Researcher: The target is a GH3 domain-containing protein-like sequence from Diadema antillarum: MLSVLFRTGQMLNLRFEKLDQTVVLESVRAAVNRWPGRCMLEFAVAESTILTKDCPVVEPDELAPYYLFFIELQEAGKSLSDTEKQAIDEELRLRNSDYERLRREVSISHPRVFVVRPGTFDVLKDYLLENTGATANQYKVPRKLRTYVMVDTLLKGMV

The starting nanobody, numbered sequentially along its chain, is: QVQLQESGGGLVQAGSSLRLACAATGSTSDINVMGWYRQAPGKQRGMVAIISKLGSIKYADSVKGRFTISRDNAKNTVYLQMNSLKPEDTATYYCHALPPFGYSSSRDDNSYWGQGTQVTVSS

The two are predicted to dock like this:
């Protein structure tokens, strides 16, 4: 019972589309396969609902919620084009009909995709190991970023 | 401010080993992740190996099992042991450092680079 509840806590949900980890992982992998010459090291996702007004990437005119994708790529100093970033949205729409409907209805806005430097997720790992009870052997990359501090850590590694 | 100085590059035959070192000086409390990138002519600069202050390590797939990164936190020095070198490992190798979060908002100010050291592997 408790393990099922913890697994549910990793599900992404803005408007009841309920993106599970498998859908998210498969969508991100499919998008990366469309980016020739790019090697993904890690990724994580946040719901825009956890952002504060002081967050530098907050868009005050955006009324619909959205996902923030953070993608660590091996190639230094180079972000993705807007067209390349759209691949994330396209793959999610293919794999979850509620997400596709909500996007079509503009009830959820397009995801914002941020490329981070190699090592950015290792900075996050060190922070979490120092500030939680987790040990290095137990550590798993949080696929869902639940606190603004986690998002802020990754934003500081943006390319 | 942080300065990074690489050493240990050179010309070697395929199958040989080299050991690179990178020493950090200056405001070294502003360093969490250190590592190595490489750039061959006409290619993008790419991550080779990185190690965090607490010992979290990543390698590029092309070097796994052949290269080993290590770090001496007391000396603020990172090392790259490169074994079984191949001609495709030929590149300029750059030391790189990332600070913890809370650093400058400028992207170019958010990390530090060394000047690079050449590694050439002849067949």
């Amino acid at each position: 019972m408790l393990s099922v509840l913890f697994r549910t806590g990793q599900m992404l949900n803005l408007r009841f589309e309920k993106l599970d980890q498998t859908v998210v992982l498969e969508s991100v992998r499919a998008a990366v396969n469309r980016w020739p010459g790019r090697c993904m090291l890690e990724f994580a996702v946040a719901e825009s609902t956890i952002l504060t007004k002081d967050c530098p990437v907050v868009e005050p005119d955006e009324l619909a919620p959205y996902y923030l994708f953070f993608i660590e790529l091996q190639e230094a100093g180079k972000s993705l084009s807007d067209t390349e970033k759209q691949a994330i949205d396209e793959e999610l729409r293919l794999r979850n009909s509620d997400y596709e409907r909500l996007r079509r209805e503009v009830s959820i806005s397009h995801p914002r995709v941020f490329v981070v430097r190699p090592g950015t997720f290792d900075v996050l790992k060190d922070y979490l190991l120092e500030n939680t009870g987790a040990t290095a052997n137990q550590y798993k990359v949080p696929r869902k970023l639940r606190t603004y501090v986690m998002v802020d850590t990754l934003l500081k590694g943006m390319v | 401010q942080v300065q990074l100085q690489e050493s240990g590059g050179g010309l070697v035959q395929a199958g040989s080993s080299l050991r690179l070192a990178c020493a950090a000086t200056g405001s070294t409390s502003d360093i969490n992740v250190m590592g190595w990138y490489r750039q061959a002519p006409g290619k993008q600069r790419g991550m080779v190996a990185i190690i965090s202050k607490l010992g979290s390590i990543k390698y590029a797939d092309s070097v796994k099992g052949r290269f080993t990164i290590s770090r001496d936190n007391a000396k603020n020095t990172v090392y790259l042991q490169m074994n079984s070198l191949k001609p495709e490992d030929t590149a300029t190798y750059y030391c790189h450092a990332l600070p913890p979060f809370g650093y400058s908002s400028s992207r170019d100010d958010n990390s530090y680079w060394g000047q690079g050291t050449q590694v050439t592997v002849s067949s």

Where do they meet?

Modeller: The binder's CDR2 lies against a target helix bearing Asp122, Asp126 and Glu130. CDR3 reaches target Arg117 and the stretch from Lys156 to Val159, while the framework covers target Ala76 and Pro118. All structures and effects of edits here are computed predictions, not measurements.

Researcher: What do Ser56Asp and Lys58Pro do in CDR2?

Modeller: They are predicted to be strongly deleterious, leaving no reliable pose. Ser56 originally hydrogen-bonds to target Asp122, and Lys58 forms salt bridges with target Glu72 and Asp122. Adding an acid while removing a positive charge probably suits this patch poorly.

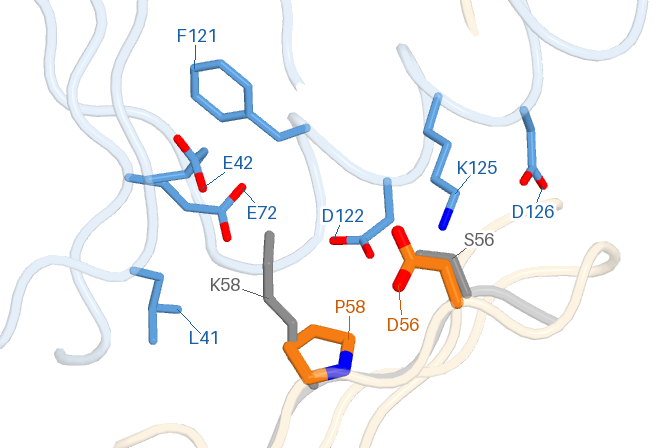
Ser56Asp and Lys58Pro are overlaid on the earlier pose near target Glu72 and Asp122, with old side chains gray, new ones orange and target residues blue. Only one of the repeated predictions is pictured each time, with dashes for its possible hydrogen bonds; the text goes by what most predictions agree on, which may be fewer bonds.

Researcher: And Leu54Tyr with Ser56Asn?

Modeller: This mutant is predicted to bind much more weakly. In the incumbent, the best design so far, Leu54 rests against target Asp126, Leu129 and Glu130. Both replacements are larger and may crowd the helix, though the mutant's placement is uncertain.

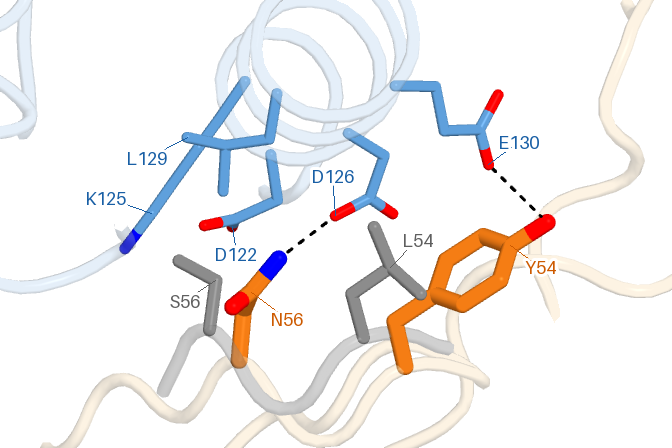
Leu54Tyr and Ser56Asn appear beside target Asp122, Asp126 and Leu129.

Researcher: What about Ile50Leu alone?

Modeller: The prediction is strongly deleterious, with no dependable pose. Ile50 in CDR2 sits against target Pro118. Leucine is similarly hydrophobic but branches farther from the backbone, so shape seems to matter here.

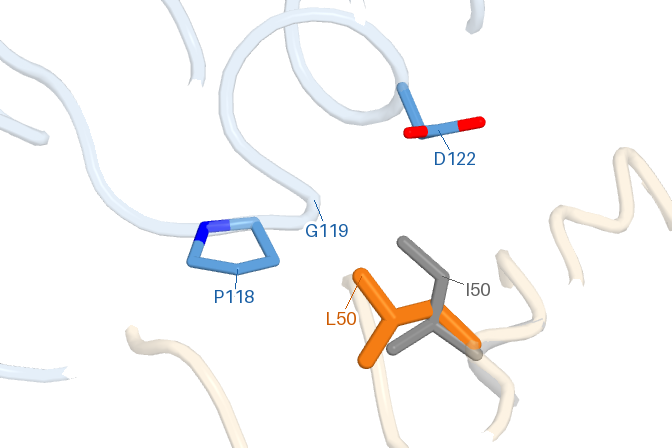
Ile50Leu is overlaid near target Pro118 and Gly119.

Researcher: Suppose Ser56Asp comes with Pro99Ile in CDR3?

Modeller: Much weaker binding is predicted, and the new contacts are unclear. Pro99 only grazes target Val123, whereas Asp56 would again face target Asp122. Repulsion is plausible, but neither edit is isolated.

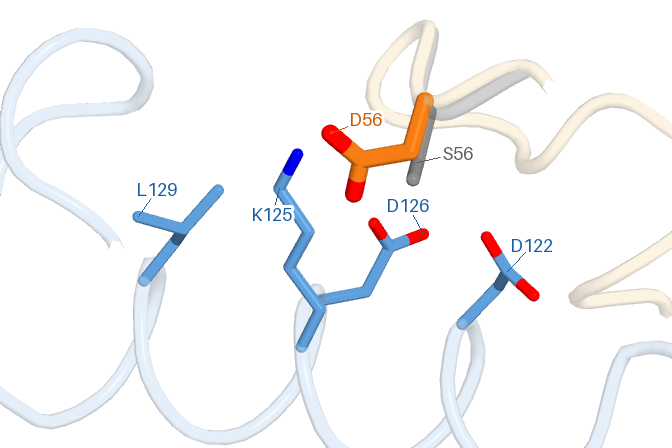
Ser56Asp is overlaid near target Asp122 and Lys125.

Researcher: How do Ser52Asn, Ser56Asn, Leu98Ala and Tyr103Asn fare?

Modeller: Together they are predicted to be highly deleterious, without a settled pose. Ser52 and Ser56 hydrogen-bond to target Asp126 and Asp122 respectively, and longer amides may not fit. The CDR3 edits also shrink side chains that meet target Gly119 and, faintly, Lys156.

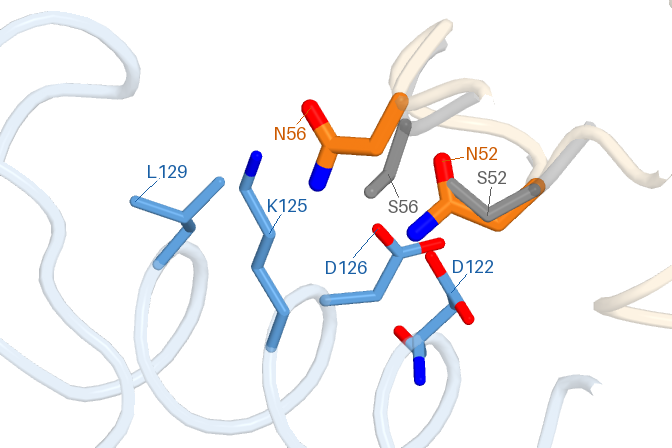
Ser52Asn and Ser56Asn are overlaid near target Asp122 and Asp126.

Researcher: And Lys58Phe by itself?

Modeller: It is predicted to bind far more weakly and cannot be placed reliably. Phenylalanine cannot replace lysine's salt bridges to target Glu72 and Asp122, which suggests that the positive charge matters.

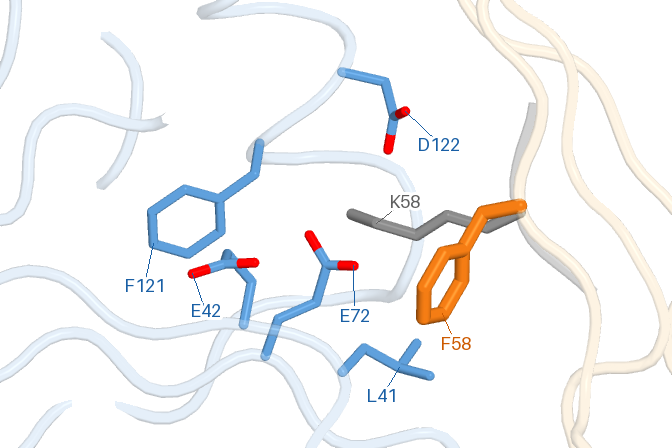
Lys58Phe is overlaid near target Leu41, Glu72 and Asp122.

Researcher: What about Leu54Arg with Pro100Ile?

Modeller: The pair is predicted to be strongly deleterious. Arginine might seem suited to target Asp126 and Glu130, but no trustworthy pose emerges. Leucine's packing may be lost, or replacing Pro100, which just brushes target Val123, may loosen CDR3.

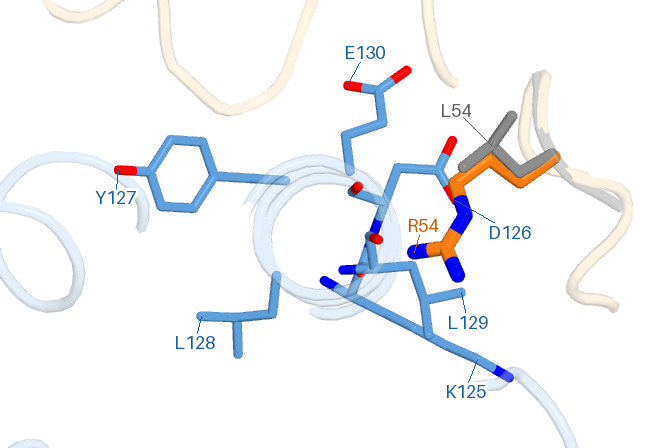
Leu54Arg is overlaid near target Asp126, Leu129 and Glu130.

Researcher: And Leu54Arg with Ser56Lys?

Modeller: Predicted binding is again far weaker, with the pose unresolved. Long cationic chains replace Leu54's packing surface and Ser56's hydrogen bond to target Asp122. Complementary charge apparently is not enough on this helix.

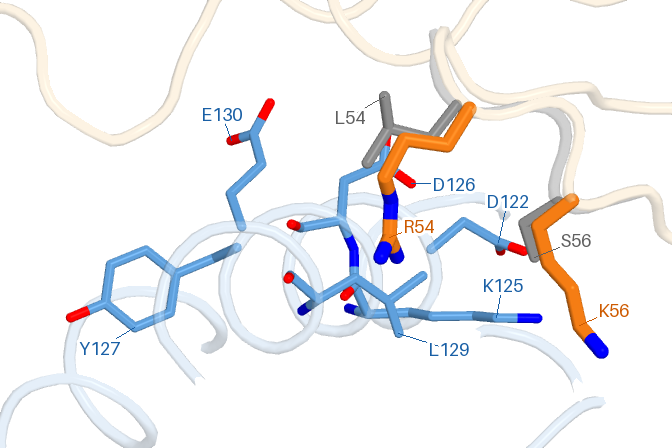
Leu54Arg and Ser56Lys are overlaid near target Asp122, Asp126 and Glu130.

Researcher: What does Ile57Thr do in CDR2?

Modeller: It is predicted to be deleterious, so the starting design remains the incumbent. Either residue only skims target Asp122. Target Val123 loses contact with binder Asn32 and gains binder Phe101, which does not clearly explain the decline.

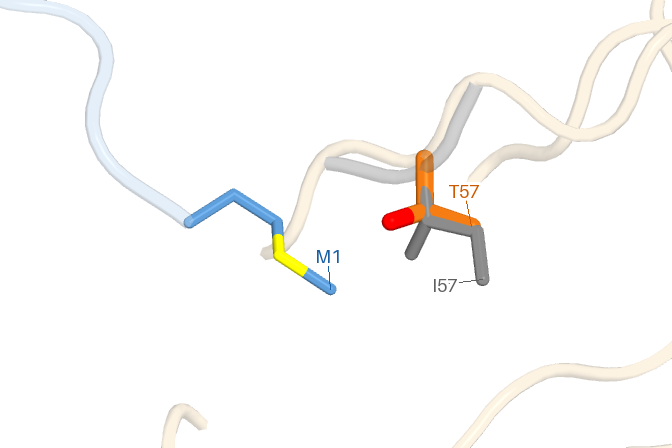
Ile57Thr is shown with target Met1.

Researcher: What happens with Asn32Tyr, Leu54Asn, Ser56Trp and Pro100Asp?

Modeller: The combination is predicted to bind much more weakly, and its placement is unreliable. Asn32 in CDR1 touches target Val123 and hydrogen-bonds to target Asp126, which tyrosine may not reproduce. Asn54 gives up hydrophobic surface, Trp56 puts a bulky ring where serine fits, and Asp100 brings charge near target Val123. Any of these could contribute.

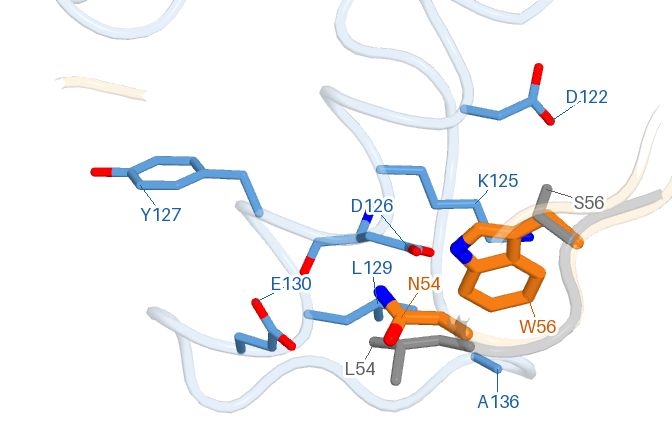
Leu54Asn and Ser56Trp are overlaid near target Asp122, Asp126 and Leu129.

Researcher: How about Leu98Met and Ser104Pro in CDR3?

Modeller: This mutant is predicted to bind more tightly and becomes the incumbent. Met98 keeps leucine's contact with target Gly119 and adds target Arg117 and Thr120. Pro104 meets target Met158, where serine had no steady partner. Elsewhere, binder Lys58 gains target Leu41, and binder Phe101 gains target Thr120 and Val123. Methionine's reach and proline's rigidity may both help.

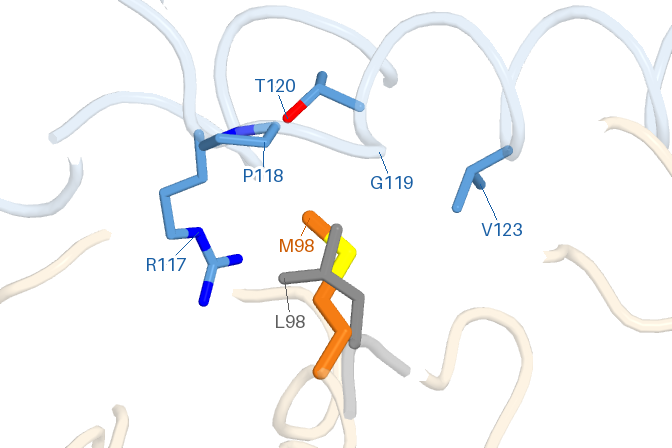
Leu98Met appears beside target Arg117, Gly119 and Thr120.

Researcher: And Ile57Ala?

Modeller: That edit is predicted to be beneficial and is carried forward. Alanine, like isoleucine, hardly reaches target Asp122. Binder Ser52 now rests against that aspartate, while framework Tyr37 and Gln44 lose target Pro118 and Lys78 respectively, and binder Met47 loses its backbone hydrogen bond to target Gln74. A small side chain may let CDR2 settle differently, but the contacts do not explain why alanine helps here when threonine hurts the starting design.

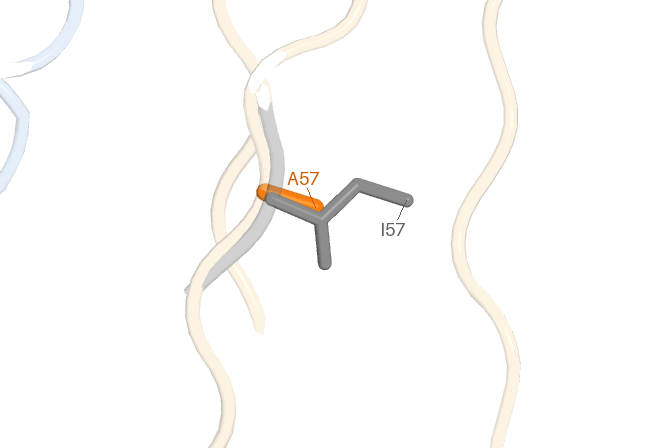
Ile57Ala is shown with no target residue close enough to draw.

Researcher: What do Leu54Gln, Pro99Lys, Gly102Lys and Asp109Gln do?

Modeller: A strongly deleterious effect is predicted, with no clear pose. In the incumbent, Leu54 lies against target Asp126 and Glu130, the backbones of Pro99 and Gly102 hydrogen-bond to target Arg117 and Lys156 respectively, and Asp109 has no lasting partner. The new lysines might repel those basic residues or reshape CDR3, while glutamine may pack less well than leucine.

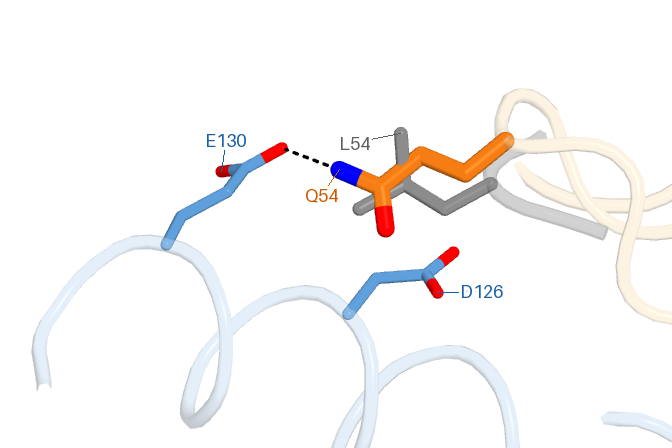
Leu54Gln appears beside target Asp126 and Glu130.

Researcher: What about Val33Asn in CDR1?

Modeller: On its own it is predicted to bind far more weakly, leaving the pose uncertain. Val33 sits against target Gly119. A polar amide probably pays a price for burial where a compact hydrophobic side chain fits.

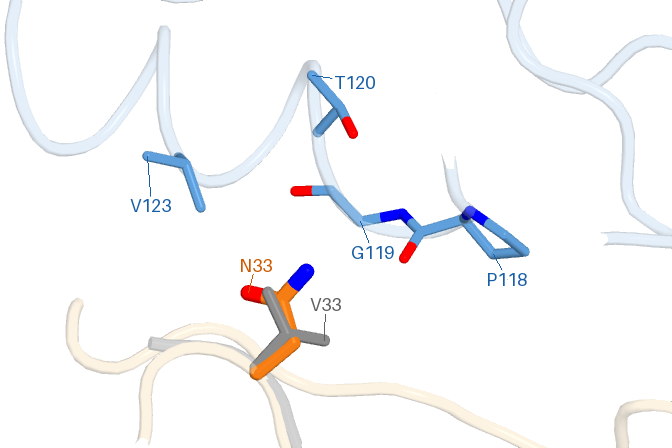
Val33Asn is overlaid near target Pro118, Gly119 and Val123.

Researcher: And Pro99Met, Ser105Thr, Arg107Tyr and Ser111Ala in CDR3?

Modeller: Tighter binding is predicted, and all four edits enter the incumbent. Arg107 hydrogen-bonds to the backbone of target Lys156 and Met158 but sits near the like charge of target Arg117. Tyr107 instead lies against target Ala76, Gly77 and Val159, and its backbone hydrogen-bonds to that arginine. Met99 loses proline's backbone bond to target Arg117, Ala111 newly grazes it, and position 105 still has no steady partner.

Elsewhere, binder Met47, Ile50 and Tyr103 gain target Pro118, Gly119 and Asp152 respectively, while binder Met98 loses target Gly119 and binder Phe101 loses target Thr120 and Val123. Relieved repulsion and aromatic packing at 107 are plausible reasons, but no mutant isolates that edit.

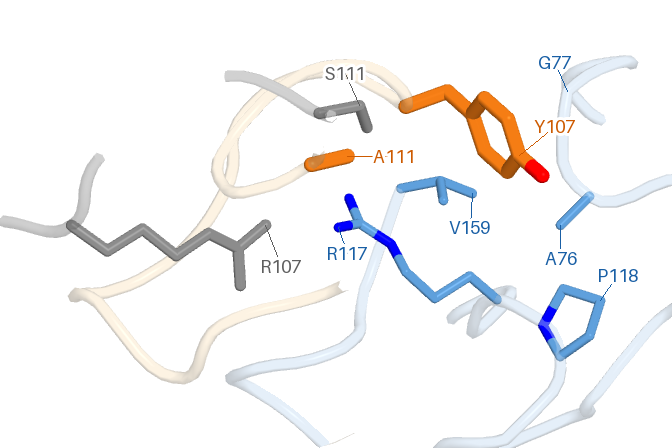
Arg107Tyr and Ser111Ala appear near target Ala76, Arg117 and Val159, with the old binder overlaid on the new pose.

Researcher: Which design is best overall?

Modeller: The one carrying Ile57Ala, Leu98Met, Pro99Met, Ser104Pro, Ser105Thr, Arg107Tyr and Ser111Ala. It has a confidently modelled interface and is predicted to bind far more tightly than the start: QVQLQESGGGLVQAGSSLRLACAATGSTSDINVMGWYRQAPGKQRGMVAIISKLGSAKYADSVKGRFTISRDNAKNTVYLQMNSLKPEDTATYYCHAMMPFGYPTSYDDNAYWGQGTQVTVSS

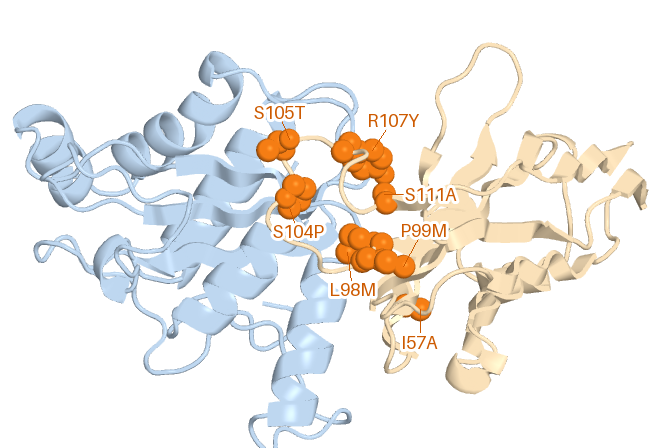
The final complex shows the target in pale blue and the binder in pale orange, with side chains that differ from the start as orange spheres.

Researcher: So what does this target want from a binder?

Modeller: The predictions favor a closely fitted CDR2 on the acidic helix: small hydroxyls at 52 and 56 for target Asp126 and Asp122, leucine at 54, and lysine at 58 to bridge target Glu72 and Asp122. Hydrophobic, beta-branched Val33 and Ile50 suit the patch at target Pro118 and Gly119. Single edits support the preferences at 33, 50 and 58, whereas 52, 54 and 56 change only in combinations. Larger or charged residues at 56, polar ones at 33 or 54, and loss of the charge at 58 all look unfavorable.

Alanine is favored at 57, and CDR3 appears to have room for change. Its favored combinations put methionine at 98 against target Arg117, proline at 104 against target Met158, and tyrosine at 107 against target Ala76 and Val159, keeping positive charge away from target Arg117.